The target is ribosome maturation factor RimM from Anaerolineae.

Target sequence: MARPSDTPEKGSARQPPNFLVVGRIVRPHGIRGGLVVEQFSKMIQSIRPGMEIFLGDTKTPSIVTSIRLHRGRYLLAIEGCEDRDTAEQWRDVEIRLESGEIESLQEGEYYHWQLLGLRVCCEDGEVLGEIAEIVETGANDVFVVRNETGDEVLLPAIESVIREVNLERGKVIVHLLPGLLPNKKGD

Starting minibinder sequence: DYEFFFKFISPEEVKNMSFSEFIKALKKKRKDPEFQKEAKKYNSDELAIQIILAYRNIKKIKKQ

The two are predicted to dock like this:
């Protein structure tokens, strides 16, 4: 057995993680416990001093004392990592954020991976399908919502349409604008 | 009016496109001064709606 926790993925389209990998520690920086971090996700930009991050597969909690961008990589300091020998133990270790601690750039913004696969329901309870694709138009994003028969509904990700996003229950509540349903006579 | 998109991308081209492909094609036109002039008539919410309506109208013909 090569790895104790290694299991094949079953081909599930999407599952919201409790933790998101945002980067990897590539080497120590300096002699005072600094860490050079390679970015894997834009979410690394939400890390601030005082935030709790989680290191490695064991999700060891650590408190950030400083973070800054330098020459395309992040320089990270954490509590308890104050010399080079301690920093070396974190080499090649992934950095994770807990989902509830992810700071969005603006209220109501979500990453595409958080939204893919969510069930889309009208305010009256009608189910339209699941978010199968999110298309960035340059204006507002558009959700491609596909039902079990392959029918598609296109919904702009705008406040008048998106009424609620509930990641915990795996659904999005929408208000249907009169022209947006396929096959509607009153378009 | 979503009909302005047809000045920049023919309906025949779009009939065989996914929505994602349609958007990629529109993005190639976004630097066109006439496209920008017409797009400025809409706020961003309205523009997203007009893009969707343009695509849907072309695809209605395929459902016949």
């Amino acid at each position: 057995m090569a790895r104790p926790s290694d299991t094949p993925e079953k081909g599930s389209a999407r599952q919201p993680p409790n933790f998101l990998v945002v980067g990897r520690i590539v080497r120590p920086h300096g002699i005072r416990g600094g860490l050079v971090v390679e970015q894997f996700s834009k979410m690394i930009q939400s890390i601030r001093p005082g935030m709790e991050i989680f290191l490695g597969d064991t999700k060891t909690p650590s408190i950030v004392t400083s973070i800054r961008l330098h020459r395309g990589r992040y320089l990270l300091a954490i509590e308890g990592c104050e010399d080079r020998d301690t920093a070396e133990q974190w080499r090649d270790v992934e950095i994770r954020l807990e989902s509830g601690e992810i700071e969005s750039l603006q209220e109501g913004e979500y990453y595409h991976w958080q939204l893919l696969g969510l069930r889309v329901c009208c305010e009256d309870g009608e189910v339209l399908g699941e978010i199968a694709e999110i298309v960035e138009t340059g204006a507002n994003d558009v959700f491609v919502v596909r039902n079990e028969t392959g029918d598609e509904v296109l919904l702009p990700a705008i406040e008048s349409v998106i009424r609620e996003v509930n990641l915990e229950r795996g659904k999005v509540i929408v208000h249907l604008l009169p022209g947006l349903l396929p096959n509607k006579k009153g378009d | 009016d979503y009909e302005f998109f047809f000045k920049f991308i023919s309906p025949e081209e779009v009939k065989n496109m996914s929505f994602s492909e349609f958007i990629k094609a529109l993005k190639k036109k976004r630097k066109d001064p006439e496209f920008q002039k017409e797009a400025k008539k809409y706020n961003s919410d309205e523009l997203a709606i007009q893009i969707i309506l343009a695509y849907r109208n072309i695809k209605k013909i395929k459902k016949q």

All structures and changes in binding described here are computed predictions, and none has been confirmed by measurement.

Q: With the starting design as the baseline, what does F19N+S44T+I52M do to the binder?

A: It is predicted to diminish binding greatly. In the baseline, binder Phe19 rests on target Val135, Val142 and Leu154, while binder Ile52 covers target Val142, Leu154, Pro156 and Leu180. The backbone of binder Ser44 hydrogen-bonds to target Asn140. The variant cannot be placed reliably. Polar asparagine seems a poor match for this hydrophobic patch, but the swaps are not separated.

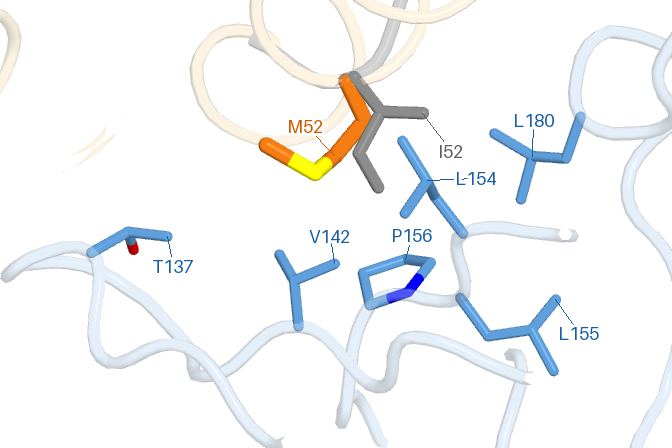
I52M laid onto the earlier design's pose near target Val142, Leu154 and Pro156, with the old side chain gray, the new one orange and target residues blue. Only one of the repeated predictions is pictured each time, with dashes for its possible hydrogen bonds; the description keeps to bonds found in a majority of the models.

Q: How does I52M+R56E+K60V fare?

A: This step is computed to be strongly unfavorable. Binder Arg56 normally hydrogen-bonds to the backbone of target Gly179, Leu180 and Leu181, whereas binder Lys60 has no lasting contact. Glutamate cannot donate such bonds and may be repelled by carbonyl oxygens. No dependable pose emerges to check this, and the methionine could also contribute.

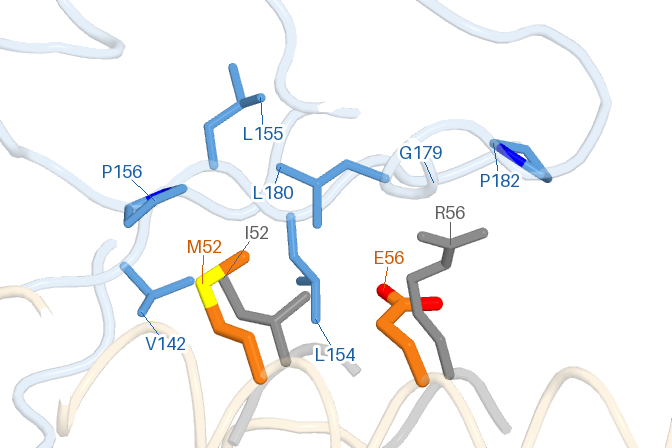
I52M and R56E beside target Val142, Leu154, Gly179 and Leu180.

Q: What happens with F19G alone?

A: The swap is predicted to be deleterious. Glycine gives up the ring's packing and makes a backbone hydrogen bond to target Glu152. Nearby, binder Ile23 picks up target Val142 and Leu154, and binder Ser20 bonds to target Glu133. These contacts may make up for part of the missing ring.

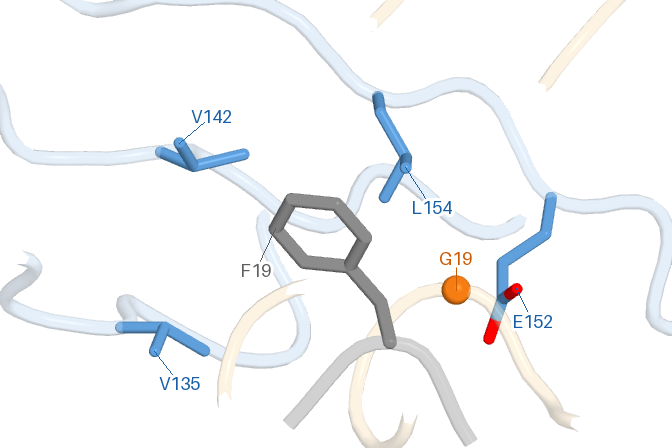
F19G with target Val135, Val142, Glu152 and Leu154.

Q: What about S20E+I23F+R56L?

A: Together they are predicted to diminish binding sharply. In the baseline, binder Ser20 grazes target Glu133 and Val135, and binder Ile23 sits against target Val135 and Thr137. The variant's placement is uncertain, so the causes are conjecture: glutamate brings like charges together, phenylalanine may crowd the site, and leucine cannot supply arginine's hydrogen bonds.

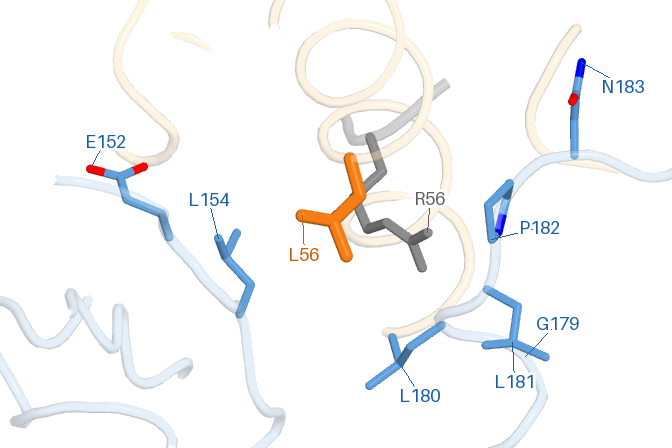
R56L near target Leu154, Gly179, Leu180 and Leu181.

Q: How does the binder respond to F19L+R56L+K63Q?

A: The combination is computed to be very unfavorable. It shrinks the binder's hydrophobic side chain at 19, removes the arginine at 56 and replaces a lysine that hydrogen-bonds to target Asn183. With no trustworthy pose, the new contacts are unknown, and no single swap can be blamed.

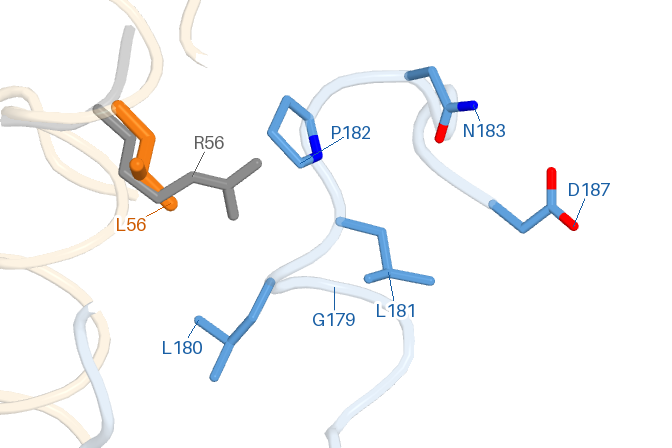
R56L with target Gly179, Leu180, Leu181 and Asn183.

Q: What does D45Y do?

A: It is predicted to diminish binding. Binder Asp45 hydrogen-bonds to target Asn140 and leans on target Ile158. Tyrosine keeps both partners, bonding through its backbone, but other contacts go: binder Ser44 with target Asn140, binder Ile49 with target Ile158, and binder Ile52 with target Leu180. The bulky ring may unsettle the helix carrying these binder residues.

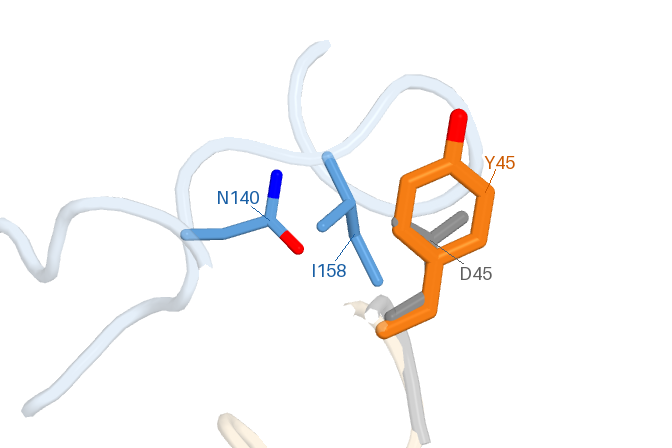
D45Y beside target Asn140 and Ile158.

Q: Where does K27Y+L47I+R56V lead?

A: This step is predicted to be deleterious. Binder Lys27 bonds to the backbone of target Glu136 and lies against Thr137, while tyrosine finds no stable partner. Binder Leu47 packs against target Ala139, which isoleucine only brushes. Valine at binder position 56 skims target Leu154 and Gly179 without arginine's hydrogen bonds. Contact thins at every swapped site, so each may contribute.

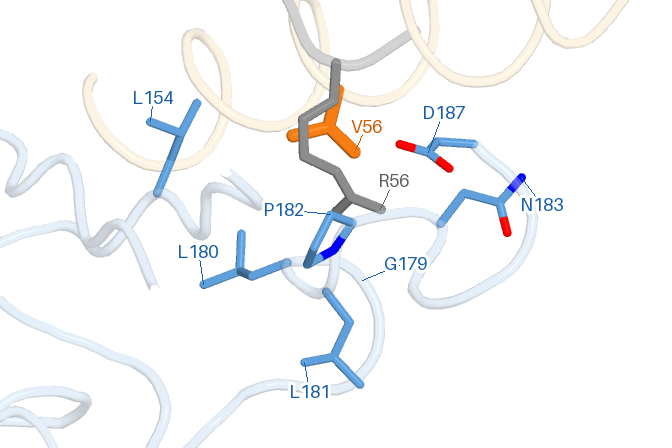
R56V near target Leu154, Gly179, Leu180 and Leu181.

Q: And D45N?

A: The swap is predicted to be neutral, and the starting design remains the baseline. Asparagine, similar in shape to aspartate, preserves the bond to target Asn140 and the packing on Ile158, although binder Ile49 loses target Leu177. Set beside tyrosine, this suggests that compact, polar character matters more here than charge.

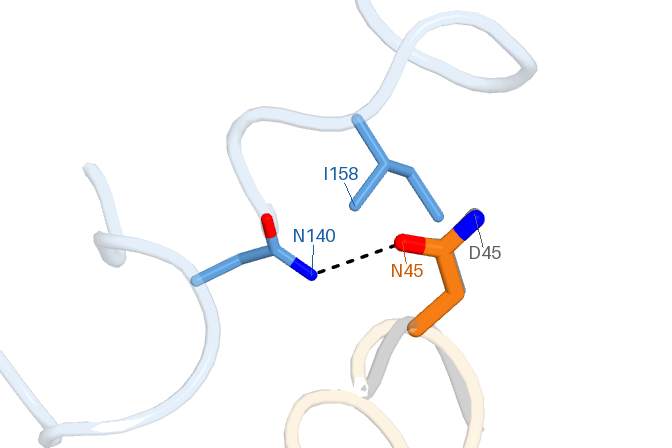
D45N beside target Asn140 and Ile158.

Q: What comes of L47V+I52P+K63F?

A: These swaps are computed to be highly unfavorable. They alter the binder residues facing target Ala139, the hydrophobic patch and target Asn183, and no reliable complex results. Proline within a helix lacks the backbone hydrogen bond donor, making I52P a plausible culprit, though it is not tested alone.

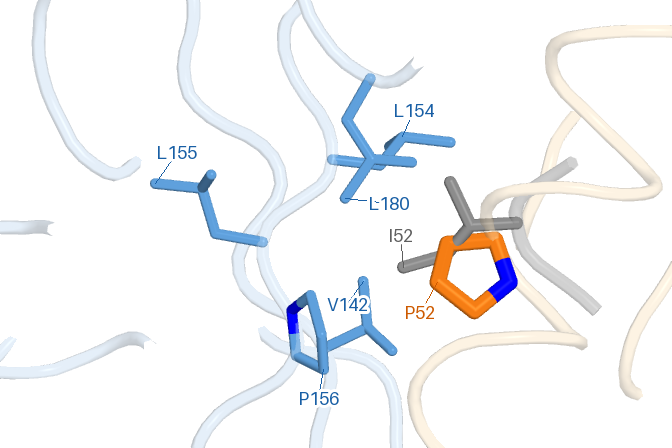
I52P with target Val142, Leu154, Pro156 and Leu180.

Q: What is the effect of A48T?

A: It is predicted to boost binding and joins the baseline. Binder Ala48 simply rests against target Asn140. Threonine keeps that contact, hydrogen-bonds to both the backbone and side chain of Asn140, and reaches target Pro156. With a hydroxyl and a methyl group, it appears well suited to a spot where a polar loop meets a hydrophobic surface.

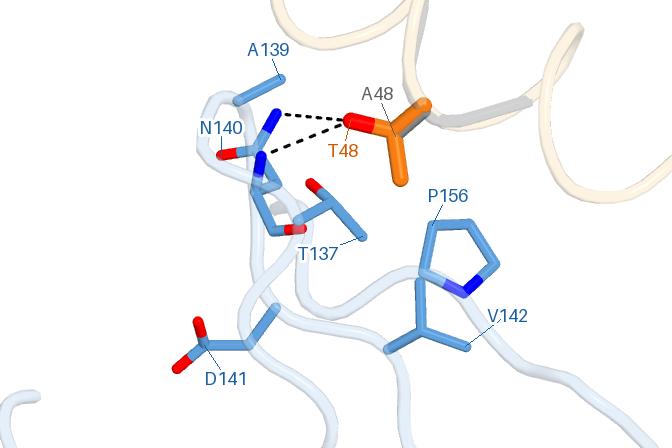
A48T among target Ala139, Asn140, Val142 and Pro156.

Q: How does F19P+I23P+K27L compare with this baseline?

A: It is predicted to be severely deleterious. Binder Pro19 touches target Glu152 and Leu154 but loses Val135 and Val142, and binder Pro23 retains only target Val135. Binder Leu27 packs against target Glu136 and Thr137 without lysine's hydrogen bond. Among other shifts, binder Lys24 gains a salt bridge to target Glu133, while binder Thr48 loses its bond to the side chain of target Asn140. The prolines probably distort their helix as well as covering less surface.

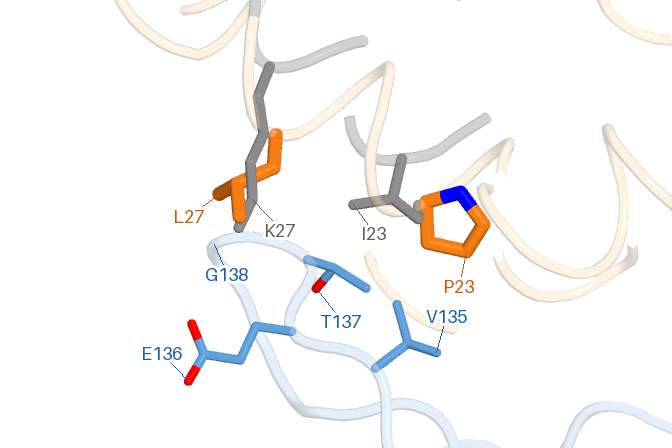
K27L and I23P along target Val135, Glu136, Thr137 and Gly138.

Q: What follows from S44D+K62A+K63A?

A: The step is computed to be favorable, and all three swaps are carried forward. Binder Asp44 keeps the backbone bond to target Asn140 and adds packing on Ala139. Binder positions 62 and 63 have no persistent contact just before or after the change. Target Thr137 gains contacts with binder Phe19 and Arg30, while binder Lys27 lets go of target Glu136 and Thr137. The benefit could come from the added packing or from alanine's preference for helices, and this step cannot distinguish them.

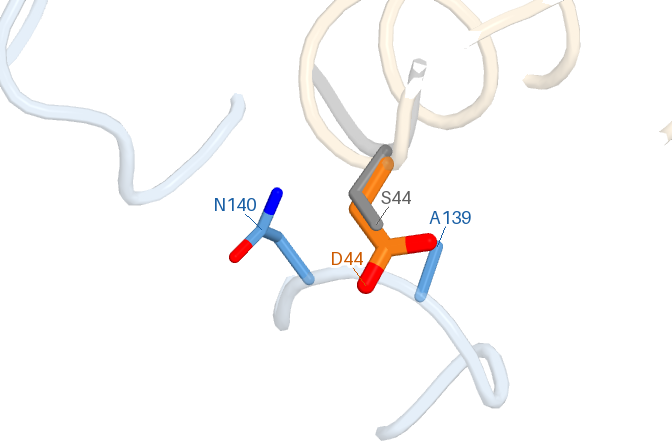
S44D beside target Ala139 and Asn140.

Q: What happens with R56Q?

A: Glutamine is predicted to be neutral, so arginine stays. Here binder Arg56 bonds to the backbone of target Gly179 and Leu180 and packs against Leu180, whereas glutamine bonds to the backbone of target Leu181. Donating a hydrogen bond to this stretch seems to count for more than carrying a positive charge.

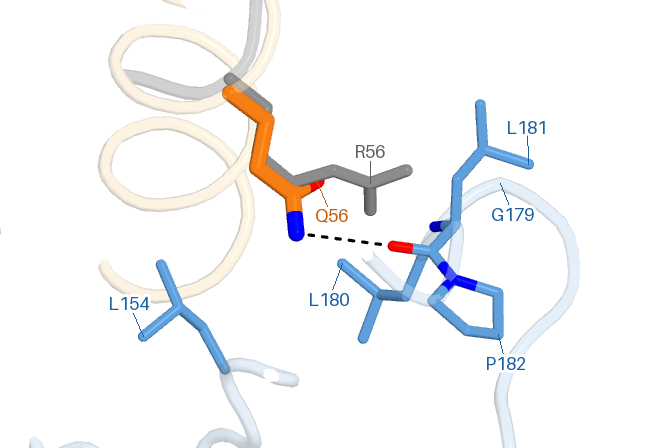
R56Q near target Gly179, Leu180 and Leu181.

Q: How does F19L fare by itself?

A: It is predicted to diminish binding greatly. Leucine still meets target Val135, Val142 and Leu154, but misses Thr137. Binder Ser20 also loses target Glu133 and Val135, and binder Arg30 loses its bond to target Thr137. The broad ring may help seat its neighbors. The contacts do not explain why leucine costs more than glycine did, though the baselines differ.

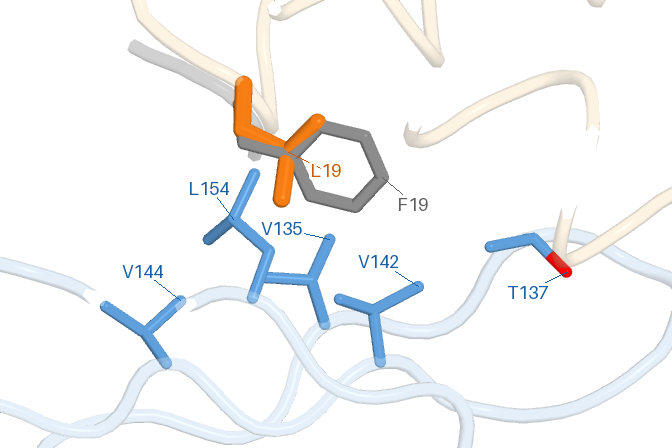
F19L with target Val135, Thr137, Val142 and Leu154.

Q: What does I58L change?

A: This swap is predicted to be beneficial and enters the baseline. Neither side chain at binder position 58 stays in touch with the target, so contacts offer no explanation. Leucine generally favors helices more than isoleucine does and might steady the binder's own fold.

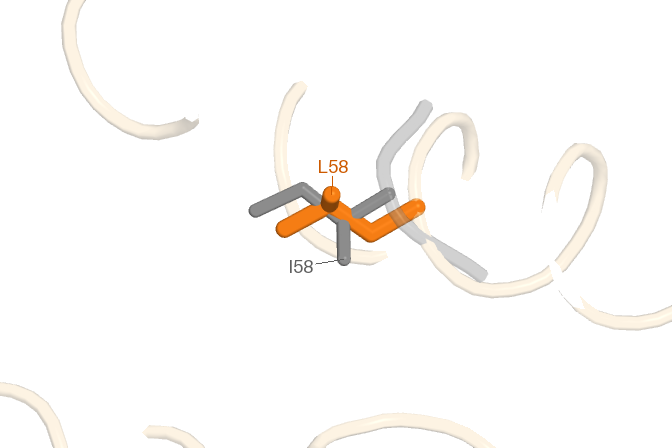
I58L, with no target residue close enough to be drawn.

Q: What about I52Y?

A: Tyrosine is computed to be strongly unfavorable. Binder Ile52 fits against target Val142, Leu154 and Pro156, and the ring trades Val142 for target Leu181. Although binder Lys27 regains target Thr137, hydrogen bonds vanish between binder Asp44 and target Asn140 and between binder Arg56 and target Leu181. Tyrosine is probably too large for this site.

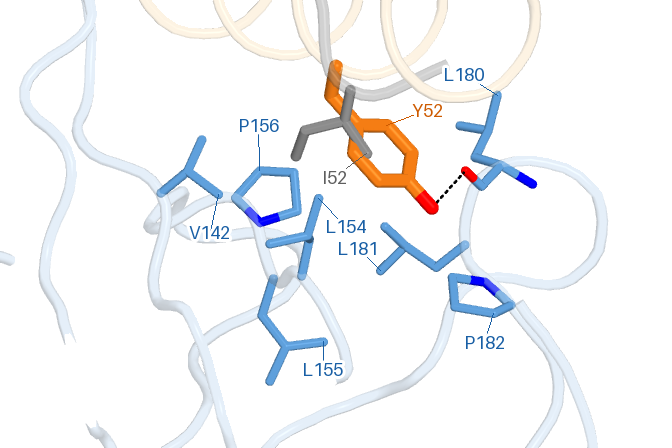
I52Y among target Val142, Leu154, Pro156 and Leu181.

Q: How does I52M+L53N+R56Y turn out?

A: The set is predicted to diminish binding and is dropped. Binder Met52 keeps isoleucine's partners and adds target Leu155. Binder position 53 shifts its faint contact from target Gly179 and Leu180 to Pro182. Binder Tyr56 packs against target Leu154 and bonds to its backbone, leaving target Gly179 through Leu181, and binder Ile49 loses target Ile158. Losing arginine's bonds is a plausible cause, but the other swaps may share in it.

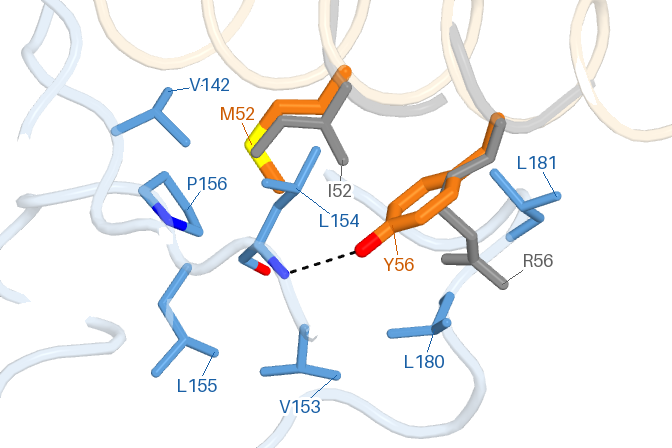
R56Y and I52M near target Val142, Leu154, Leu155 and Leu180.

Q: What is the effect of N16D?

A: It is predicted to be neutral and is not kept. Binder position 16 lies in a loop with no sustained target contact in either form, so the added charge presumably has little to act on.

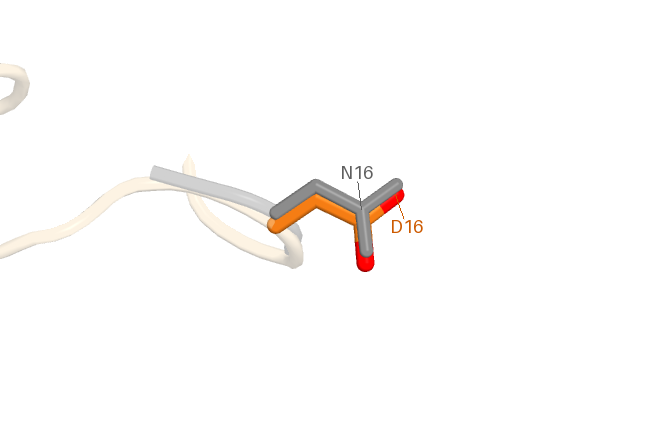
N16D, with no target residue near enough to be drawn.

The best design overall carries S44D+A48T+I58L+K62A+K63A. It is predicted to bind far better than the start, and its interface is modelled with confidence.

Final sequence: DYEFFFKFISPEEVKNMSFSEFIKALKKKRKDPEFQKEAKKYNDDELTIQIILAYRNLKKIAAQ

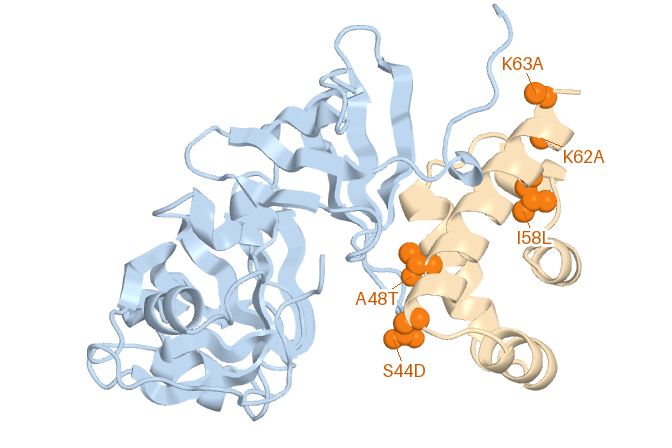
The final complex, with the target pale blue, the binder pale orange and the side chains that differ from the start as orange spheres.

The predictions favor a binder that covers the target's hydrophobic strand residues, Val135, Val142, Leu154 and Pro156, with closely fitted side chains. Binder Phe19 and Ile52 are central, supported by Ile23 and Tyr55, while binder Leu47 and Ile49 cover target Ala139 and Ile158.

Around that patch they favor hydrogen bonds. Target Asn140 is best served by threonine at binder position 48, aspartate or asparagine at 45, and the backbone at 44. The target backbone from Gly179 to Leu181 suits a long, flexible donor at binder position 56, either arginine or glutamine, and binder Ser20 bonds to target Glu133. Away from the interface, leucine is preferred at binder position 58.

On the binder, the predictions argue against smaller side chains at 19 and against tyrosine at 45 or 52. Less directly, because the evidence comes from combined swaps, they also disfavor acidic or hydrophobic residues at 56 and prolines within the contacting helices.